The target was a lipocalin-like domain-containing protein from Flavobacteriales.

Target sequence: MKKQLLLFAFSALALTSCNDDNLTAYEMDIMKGDWKEVKTEIISGKDNKTVLETTTPEGCTAKNTLFFRTDYYVSYTAYDGNADGTNCHFAAKNEGKYTYDTDSKVLNIQLKGEDGEPDNMSFRVDMLTQTEFRLAQLVGNYDKNGDKVIDVTYITYKR

Starting minibinder sequence: DFELEPPNFAMRIRYRYLLKRFRASPKKTAEDERELRRLVREFRASGSFKDVNAALRFMRRAA

Structure prediction before any mutation:
């Protein structure tokens, strides 16, 4: 009887303790690995639906890779080559750390290039599946269509 | 001067890479610098991906 009560108490503490850490670890495990950008969109802040502009990677930029590890390491590798996407080669790598809050879905990325210049970005994770990863930019947005509501840049990655 | 904050994370990293190469290029002319400055002004006014991509393509060719 005493041992069974202790086991139940241990199980309750483990469940409470695991809720936050396990959810974070689970989502970061989905996020880990290589991601390639497929498009970037500016979406109206007024309706959060209307696409104001879209662009897709050109040439060798289609090989650019955003990479996450579950130990908070992040890197971005850029490729260069011919305009038609042939003869692609390594161009640059920026690497650093990220933080992710599973309640707010806020992803902060802090990268540095070869010259040590920092590049910090904040995103809301809009979608995260095993094959699709969509980020809403939180800083650097602007009123593109002139309707006095800031419009939001979304970046879609796939793998 | 040539500073530009492209809205796309990937564009921003690539922009900084190409700008570094452009600044160091011995082939670069004063006309090339004026053209890049014009393209940067166009992006700052429009916010369009088209203008960012035009600046990126220009720096790649001129470097």
């Amino acid at each position: 009887m005493k041992k069974q009560l202790l086991l139940f108490a241990f199980s309750a503490l483990a469940l409470t303790s695991c809720n936050d850490d396990n959810l974070t670890a689970y989502e970061m495990d989905i996020m880990k690995g290589d991601w390639k950008e497929v498009k970037t969109e500016i979406i109206s802040g007024k309706d959060n639906k209307t696409v104001l502009e879209t662009t897709t990677p050109e040439g060798c930029t289609a090989k650019n890779t955003l990479f996450f590890r579950t130990d908070y390491y992040v890197s971005y590798t850029a490729y260069d080559g011919n305009a038609d996407g042939t003869n692609c080669h390594f161009a640059a790598k920026n690497e650093g750390k990220y933080t992710y809050d599973t309640d707010s879905k806020v992803l902060n990325i802090q990268l540095k290039g070869e010259d040590g210049e920092p590049d910090n970005m904040s995103f809301r994770v809009d979608m995260l599946t095993q094959t699709e990863f969509r980020l809403a930019q939180l800083v650097g947005n602007y009123d593109k269509n002139g309707d006095k509501v800031i419009d939001v840049t979304y970046i879609t990655y796939k793998r | 001067d040539f500073e530009l904050e492209p809205p796309n994370f990937a564009m921003r990293i690539r922009y900084r890479y190409l700008l570094k190469r452009f600044r160091a290029s011995p082939k670069k002319t004063a006309e090339d610098e004026r053209e890049l400055r014009r393209l940067v002004r166009e992006f700052r006014a429009s916010g369009s991906f088209k203008d960012v991509n035009a600046a990126l393509r220009f720096m790649r060719r001129a470097a």

Nothing was measured in the lab, so every structure and outcome here was a computed prediction.

With binder leucine 18 changed to alanine and arginine 60 to proline, predicted recognition of the target was far poorer. Leu18 had only grazed target Asp80, while Arg60 had formed a salt bridge with it. The mutant could not be placed reliably on the target. Proline may have disrupted the third helix, but neither mutation was tested alone.

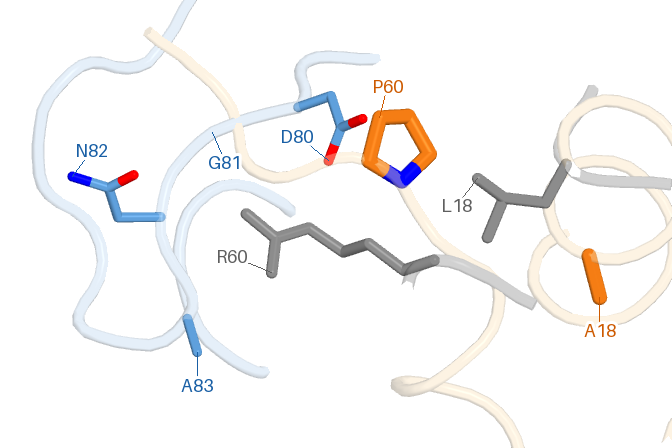
Arginine 60 to proline and leucine 18 to alanine, overlaid on the earlier pose near target Asp80 and Gly81, with old side chains gray, new ones orange and target residues blue. In every panel, a dashed line is a polar contact in that particular model; the text follows the consensus of the predictions, so the two can differ.

The mutant with asparagine 8 to aspartate and arginine 16 to tyrosine was predicted to be by far the weaker binder. Loop residue Asn8 had hydrogen-bonded to target Glu37 and Thr40, and Arg16, in the first helix, had paired with target Asp119. No dependable pose emerged. Adding a negative charge and removing a positive one plausibly suited these acidic partners poorly.

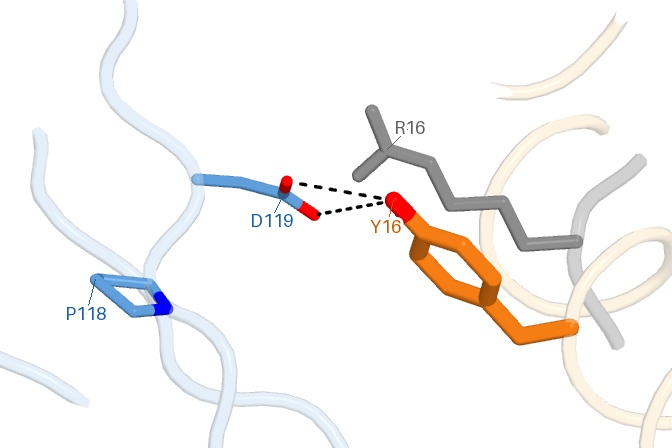
Arginine 16 to tyrosine, beside target Pro118 and Asp119.

Mutating arginine 14 to tyrosine and phenylalanine 49 to leucine gave stronger predicted binding. In the first helix, Tyr14 still lay against target Thr61 and replaced a salt bridge to target Asp80 with packing and a hydrogen bond. In the third helix, Leu49 covered target Thr40, Ile42, Glu53 and Thr55, a smaller patch than before. Either could have helped, and both were carried forward in the best design so far.

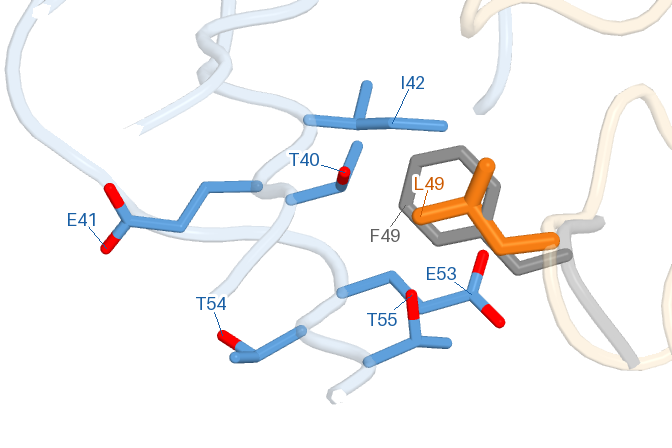
Phenylalanine 49 to leucine, with target Thr40, Ile42, Glu53 and Thr55.

Arginine 57 was changed to glutamate, and modelled binding declined. This third-helix position lost its salt bridge to target Glu58, and binder Asn53 stopped resting against the same residue. Repulsion between the two glutamates was a likely cause.

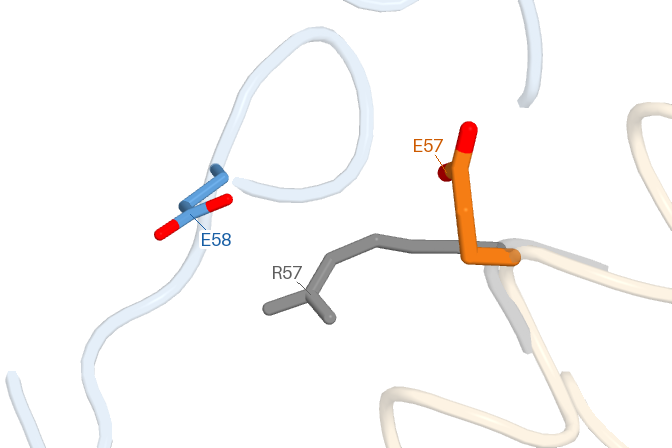
Arginine 57 to glutamate, near target Glu58.

Phenylalanine 43 to glutamine was a predicted setback. Phe43, in the second helix, had only brushed target Tyr142, yet the mutant had no reliable pose. So faint a contact did not explain the result, though the ring may have supported the binder's own fold.

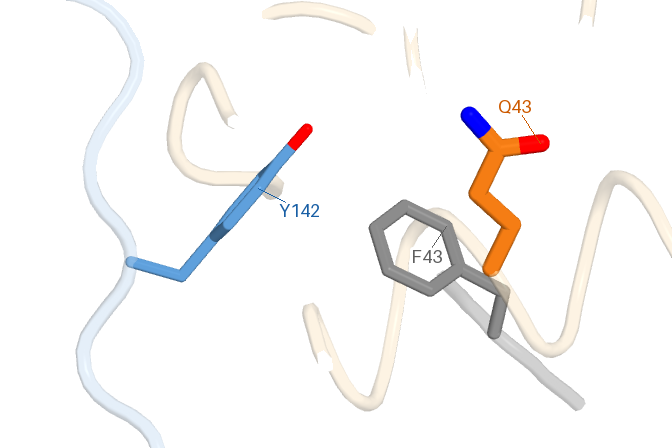
Phenylalanine 43 to glutamine, overlaid on the earlier pose near target Tyr142.

With leucine 4 to phenylalanine and proline 6 to phenylalanine, the modelled interaction gained strength. Neither original loop residue had held a steady contact, and the new rings only skimmed the target, both at Gly140 and Phe6 also at Gln137. Binder Pro7 gained a backbone hydrogen bond to target Thr153 while losing some packing, so the loop may have settled differently. Both mutations were kept.

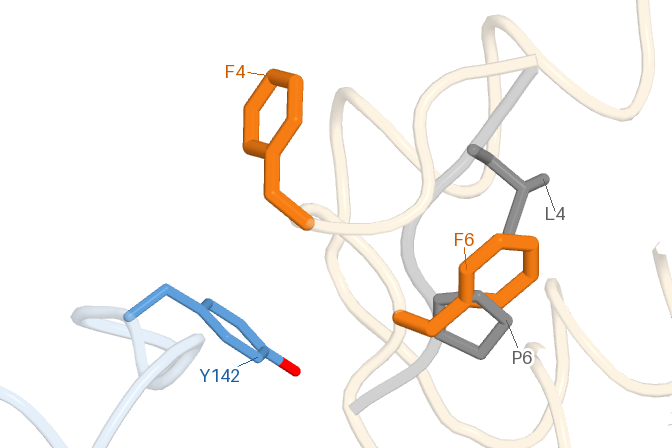
Proline 6 to phenylalanine and leucine 4 to phenylalanine, with target Tyr142.

In the mutant with asparagine 8 to tyrosine and serine 46 to asparagine, computed recognition was much poorer than in the best design so far. Asn8 had fitted among target Glu37, Thr40 and Ile155, whereas Ser46, in the second helix, had scarcely reached target Tyr142 and Lys144. No trustworthy pose remained. A bulky ring in place of Asn8 was the likelier cause, though it was not isolated.

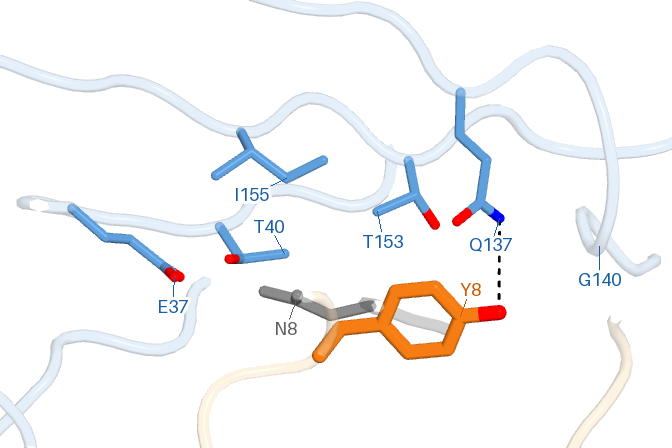
Asparagine 8 to tyrosine, among target Glu37, Thr40, Thr153 and Ile155.

Phenylalanine 9 to methionine with leucine 49 to glycine produced a far weaker binder in the prediction. Met9, in the first helix, still met target Tyr76, Met121 and Phe123, but Gly49 kept only a faint contact with target Thr55. The binder shifted, and its Asn8 lost hold of target Thr40. Glycine offers no side chain for packing and favors helices poorly, which may have contributed.

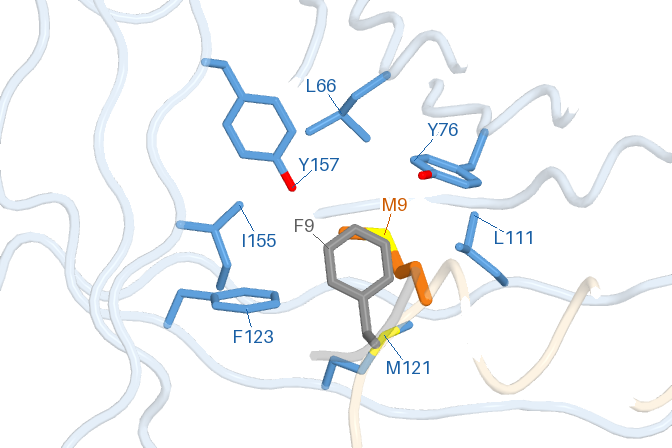
Phenylalanine 9 to methionine, among target Leu66, Tyr76, Met121 and Phe123.

The mutant with phenylalanine 6 to aspartate and arginine 60 to valine was expected to bind much more weakly. Asp6, like Phe6, only skimmed target Gln137 and Gly140, and Val60 lost light contacts around target Asp80. The binder moved, separating its Phe9 from target Tyr76. The faint contacts at the mutated positions did not account for so large a drop.

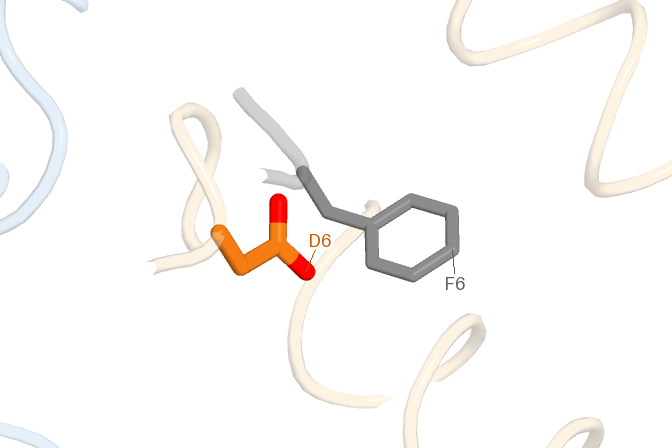
Phenylalanine 6 to aspartate, with no target residue close enough to be drawn.

Serine 48 was mutated to histidine, and predicted binding fell sharply. This loop serine had hydrogen-bonded to target Glu53. Histidine kept that partner and also reached target Ile42 and Thr55, but the pose shifted, breaking hydrogen bonds from binder Pro7 to target Thr153 and from binder Asn8 to target Thr40. Accommodating the ring apparently cost more than its new contacts returned.

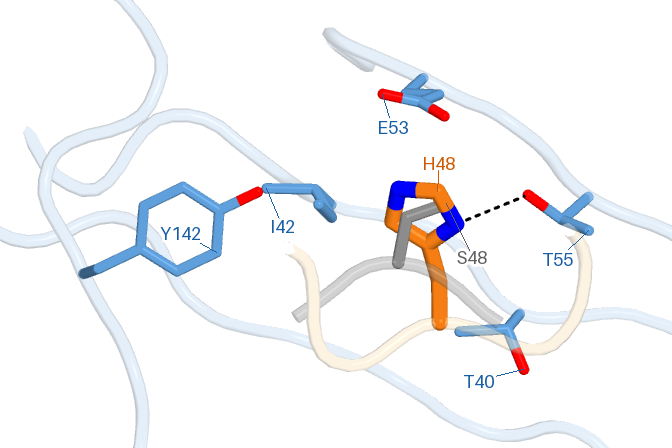
Serine 48 to histidine, with the old binder overlaid on the new pose near target Ile42, Glu53 and Thr55.

Reverting leucine 49 to phenylalanine was a predicted step backward. The ring retained leucine's partners and added target Glu41 and Thr54, so wider contact did not mean a better fit. Leucine seemed to suit this strand surface better, suggesting that it had contributed to the earlier gain made alongside binder Tyr14.

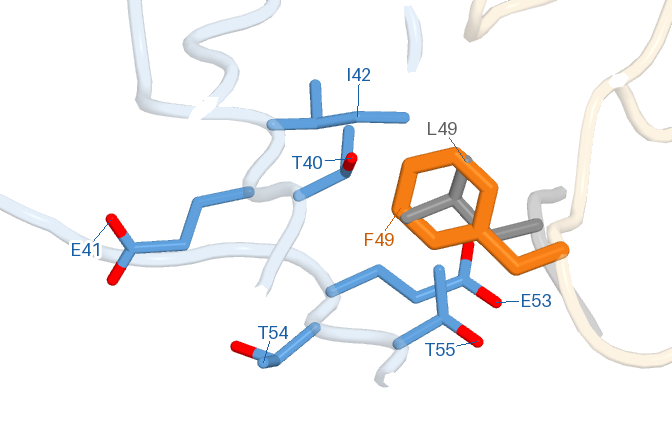
Leucine 49 to phenylalanine, with target Thr40 to Ile42 and Glu53 to Thr55.

With alanine 10 to phenylalanine, the computed interaction became far stronger. In the first helix, Ala10 had reached only target Tyr76, whereas Phe10 also nestled against target Leu66, Leu111, Phe123, Ile155 and Tyr157. The ring probably filled a hydrophobic pocket that alanine had left largely empty. Binder Phe9 left target Tyr76 and Ile155 for Asp119 and Asn120, and gained a backbone hydrogen bond to target Gln137. This mutant became the best design so far.

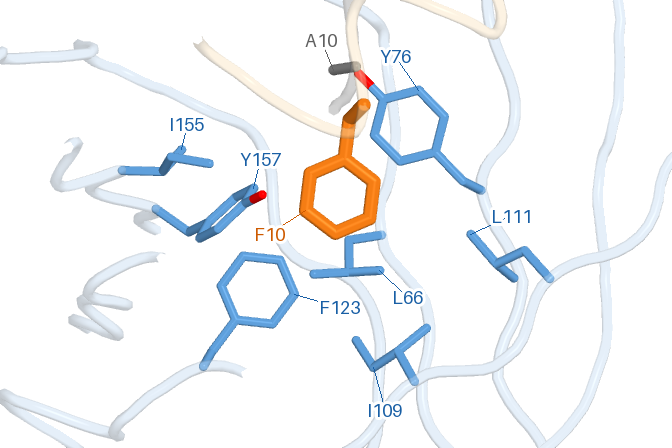
Alanine 10 to phenylalanine, among target Leu66, Tyr76, Leu111, Phe123, Ile155 and Tyr157.

In the mutant with proline 7 to leucine and arginine 44 to methionine, predicted recognition was far poorer. Leu7 kept the loop's backbone hydrogen bond to target Gln137 but lost the one to Thr153. Met44, in the second helix, gave up only a marginal contact with target Tyr142. Proline's rigidity may have held the loop in shape, although the two effects were not separated.

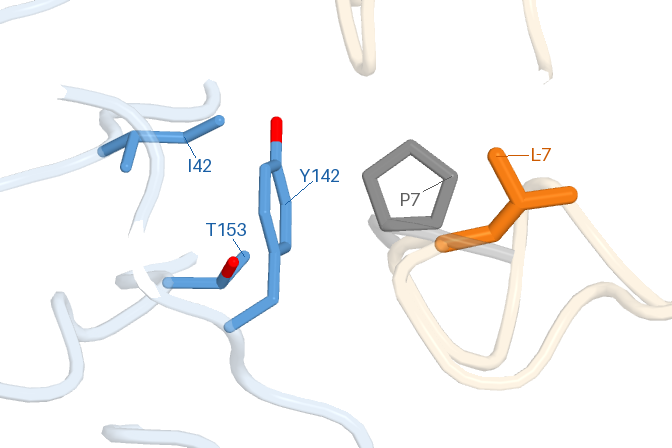
Proline 7 to leucine, near target Ile42, Tyr142 and Thr153.

The leucine 49 to lysine mutant was modelled as a much weaker binder. Lysine formed a salt bridge with target Glu53, but lost the backbone hydrogen bond to it and the packing against target Thr40 and Ile42. A charge pair seemed a poor substitute for nonpolar cover of this patch.

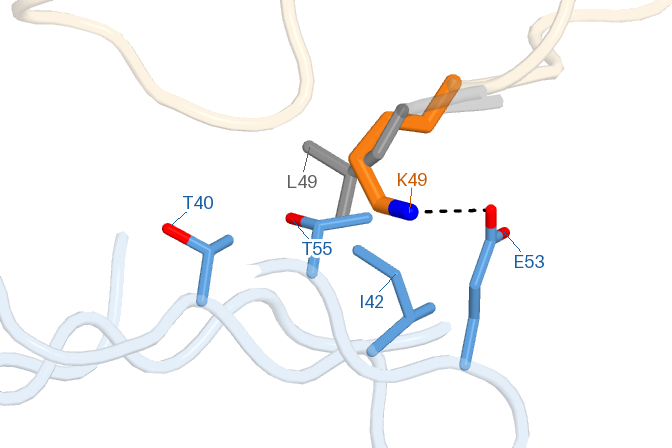
Leucine 49 to lysine, with target Thr40, Ile42, Glu53 and Thr55.

Combining tyrosine 17 to phenylalanine with leucine 49 to lysine was expected to weaken binding greatly. Phe17, in the first helix, stayed against target Asp80 and Ala91 but lacked the hydroxyl that had bonded to Asp80. Lys49 paired this time with target Glu37 and again left target Ile42. Since lysine alone had caused a large drop, the hydroxyl's value remained unclear.

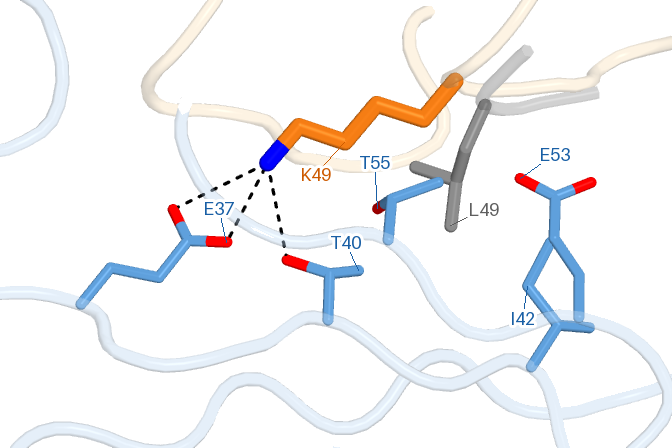
Leucine 49 to lysine, with target Glu37, Thr40, Ile42, Glu53 and Thr55.

Tyrosine 14 was changed to leucine and arginine 57 to valine, and predicted binding stayed about the same. Leu14 kept only its packing against target Asp80, and Val57 lost the salt bridge to target Glu58. Binder Arg60 gained one to target Asp80, perhaps compensating. The Arg57 bridge thus seemed dispensable here, consistent with repulsion in the earlier glutamate mutant. Neither mutation was kept.

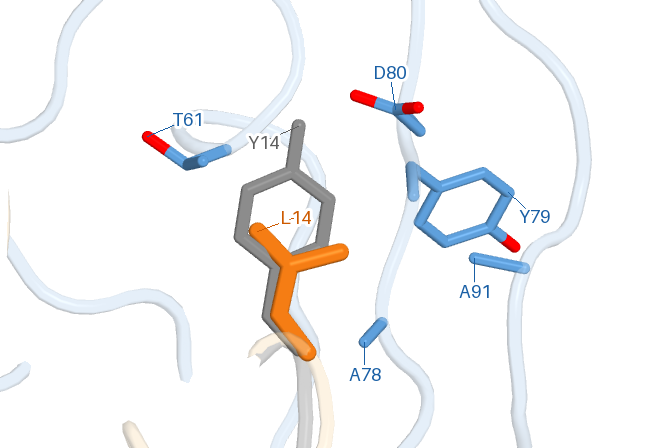
Tyrosine 14 to leucine, near target Thr61, Ala78 and Asp80.

Leucine 18 to phenylalanine with arginine 44 to glycine was a computed setback. Phe18, in the first helix, made fuller contact with target Asp80, and position 44 still only brushed target Tyr142. Binder Phe10 exchanged target Leu111 for Met121. The contacts offered no clear explanation, though glycine may have loosened the second helix.

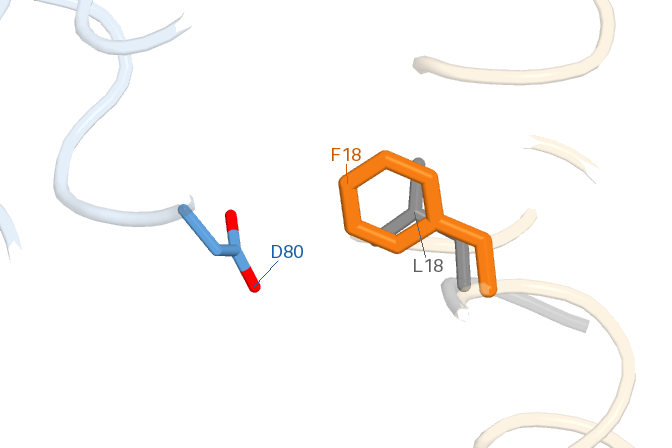
Leucine 18 to phenylalanine, beside target Asp80.

With tyrosine 17 to leucine, the modelled interaction lost much of its strength. Tyr17 had hydrogen-bonded to target Asp80 and rested on both Asp80 and Ala91, whereas leucine met only target Ala92. Binder Tyr14 also lost its packing against Asp80. The tyrosine's reach and flat ring probably helped seat this part of the helix.

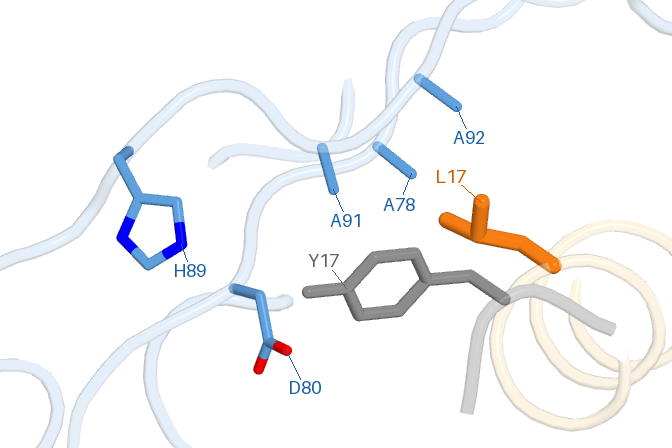
Tyrosine 17 to leucine, near target Asp80, His89, Ala91 and Ala92.

In the mutant with phenylalanine 6 to serine and serine 48 to tyrosine, predicted recognition was poorer. Ser6 made no lasting contact, and Tyr48 traded the hydrogen bond to target Glu53 for packing against target Glu53 and Lys144. Either mutation could have been responsible, and neither was kept.

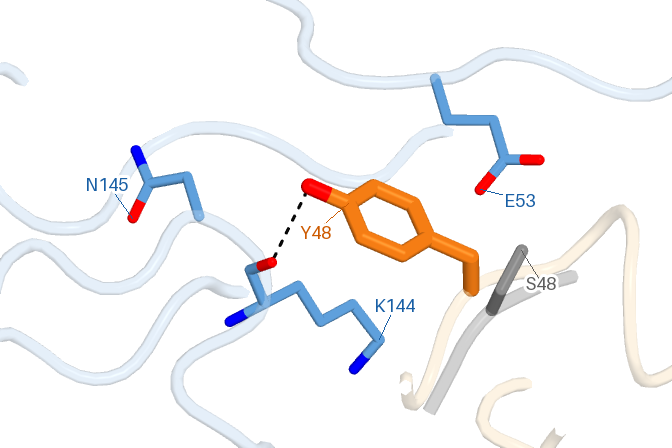
Serine 48 to tyrosine, near target Glu53, Lys144 and Asn145.

The best design overall carried leucine 4, proline 6 and alanine 10 each to phenylalanine, arginine 14 to tyrosine, and phenylalanine 49 to leucine. It was predicted to bind far better than the starting design, with a confidently modelled interface.

Final sequence: DFEFEFPNFFMRIYYRYLLKRFRASPKKTAEDERELRRLVREFRASGSLKDVNAALRFMRRAA

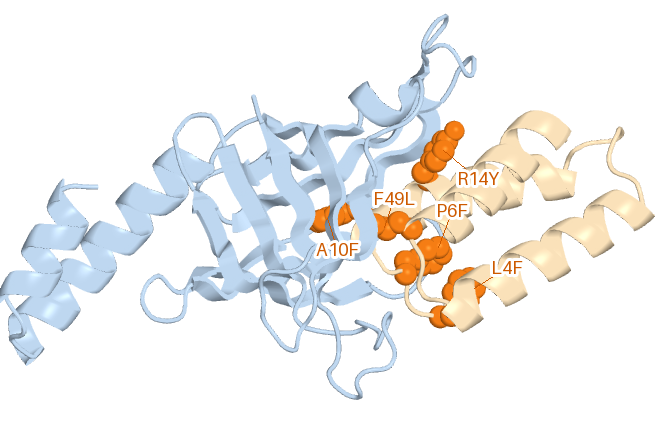
The whole final complex, with the target pale blue, the binder pale orange and side chains that differ from the start as orange spheres.

The predictions most clearly favored a large hydrophobic ring at binder position 10, in the target pocket lined by Leu66, Tyr76, Leu111, Phe123, Ile155 and Tyr157, with binder Phe9 alongside. Single mutations also supported leucine at binder position 49 over phenylalanine or lysine, a small serine at 48 beside target Glu53, and tyrosine over leucine at 17 beside target Asp80. Paired mutations argued less directly for keeping binder Phe4, Phe6, Pro7 and Asn8, while position 14 appeared more tolerant.

Around this core, binder Arg12, Lys20, Arg21 and Arg57 paired with target Asp119, Asp115, Asp80 and Glu58, respectively. The predictions disfavored an acidic side chain facing target Glu58 and, on the weaker evidence of paired mutations, proline or glycine within the binder's helices. They also disfavored new contacts that came at the cost of the hydrogen bonds made by binder Pro7 and Asn8 or the nonpolar packing of binder Leu49.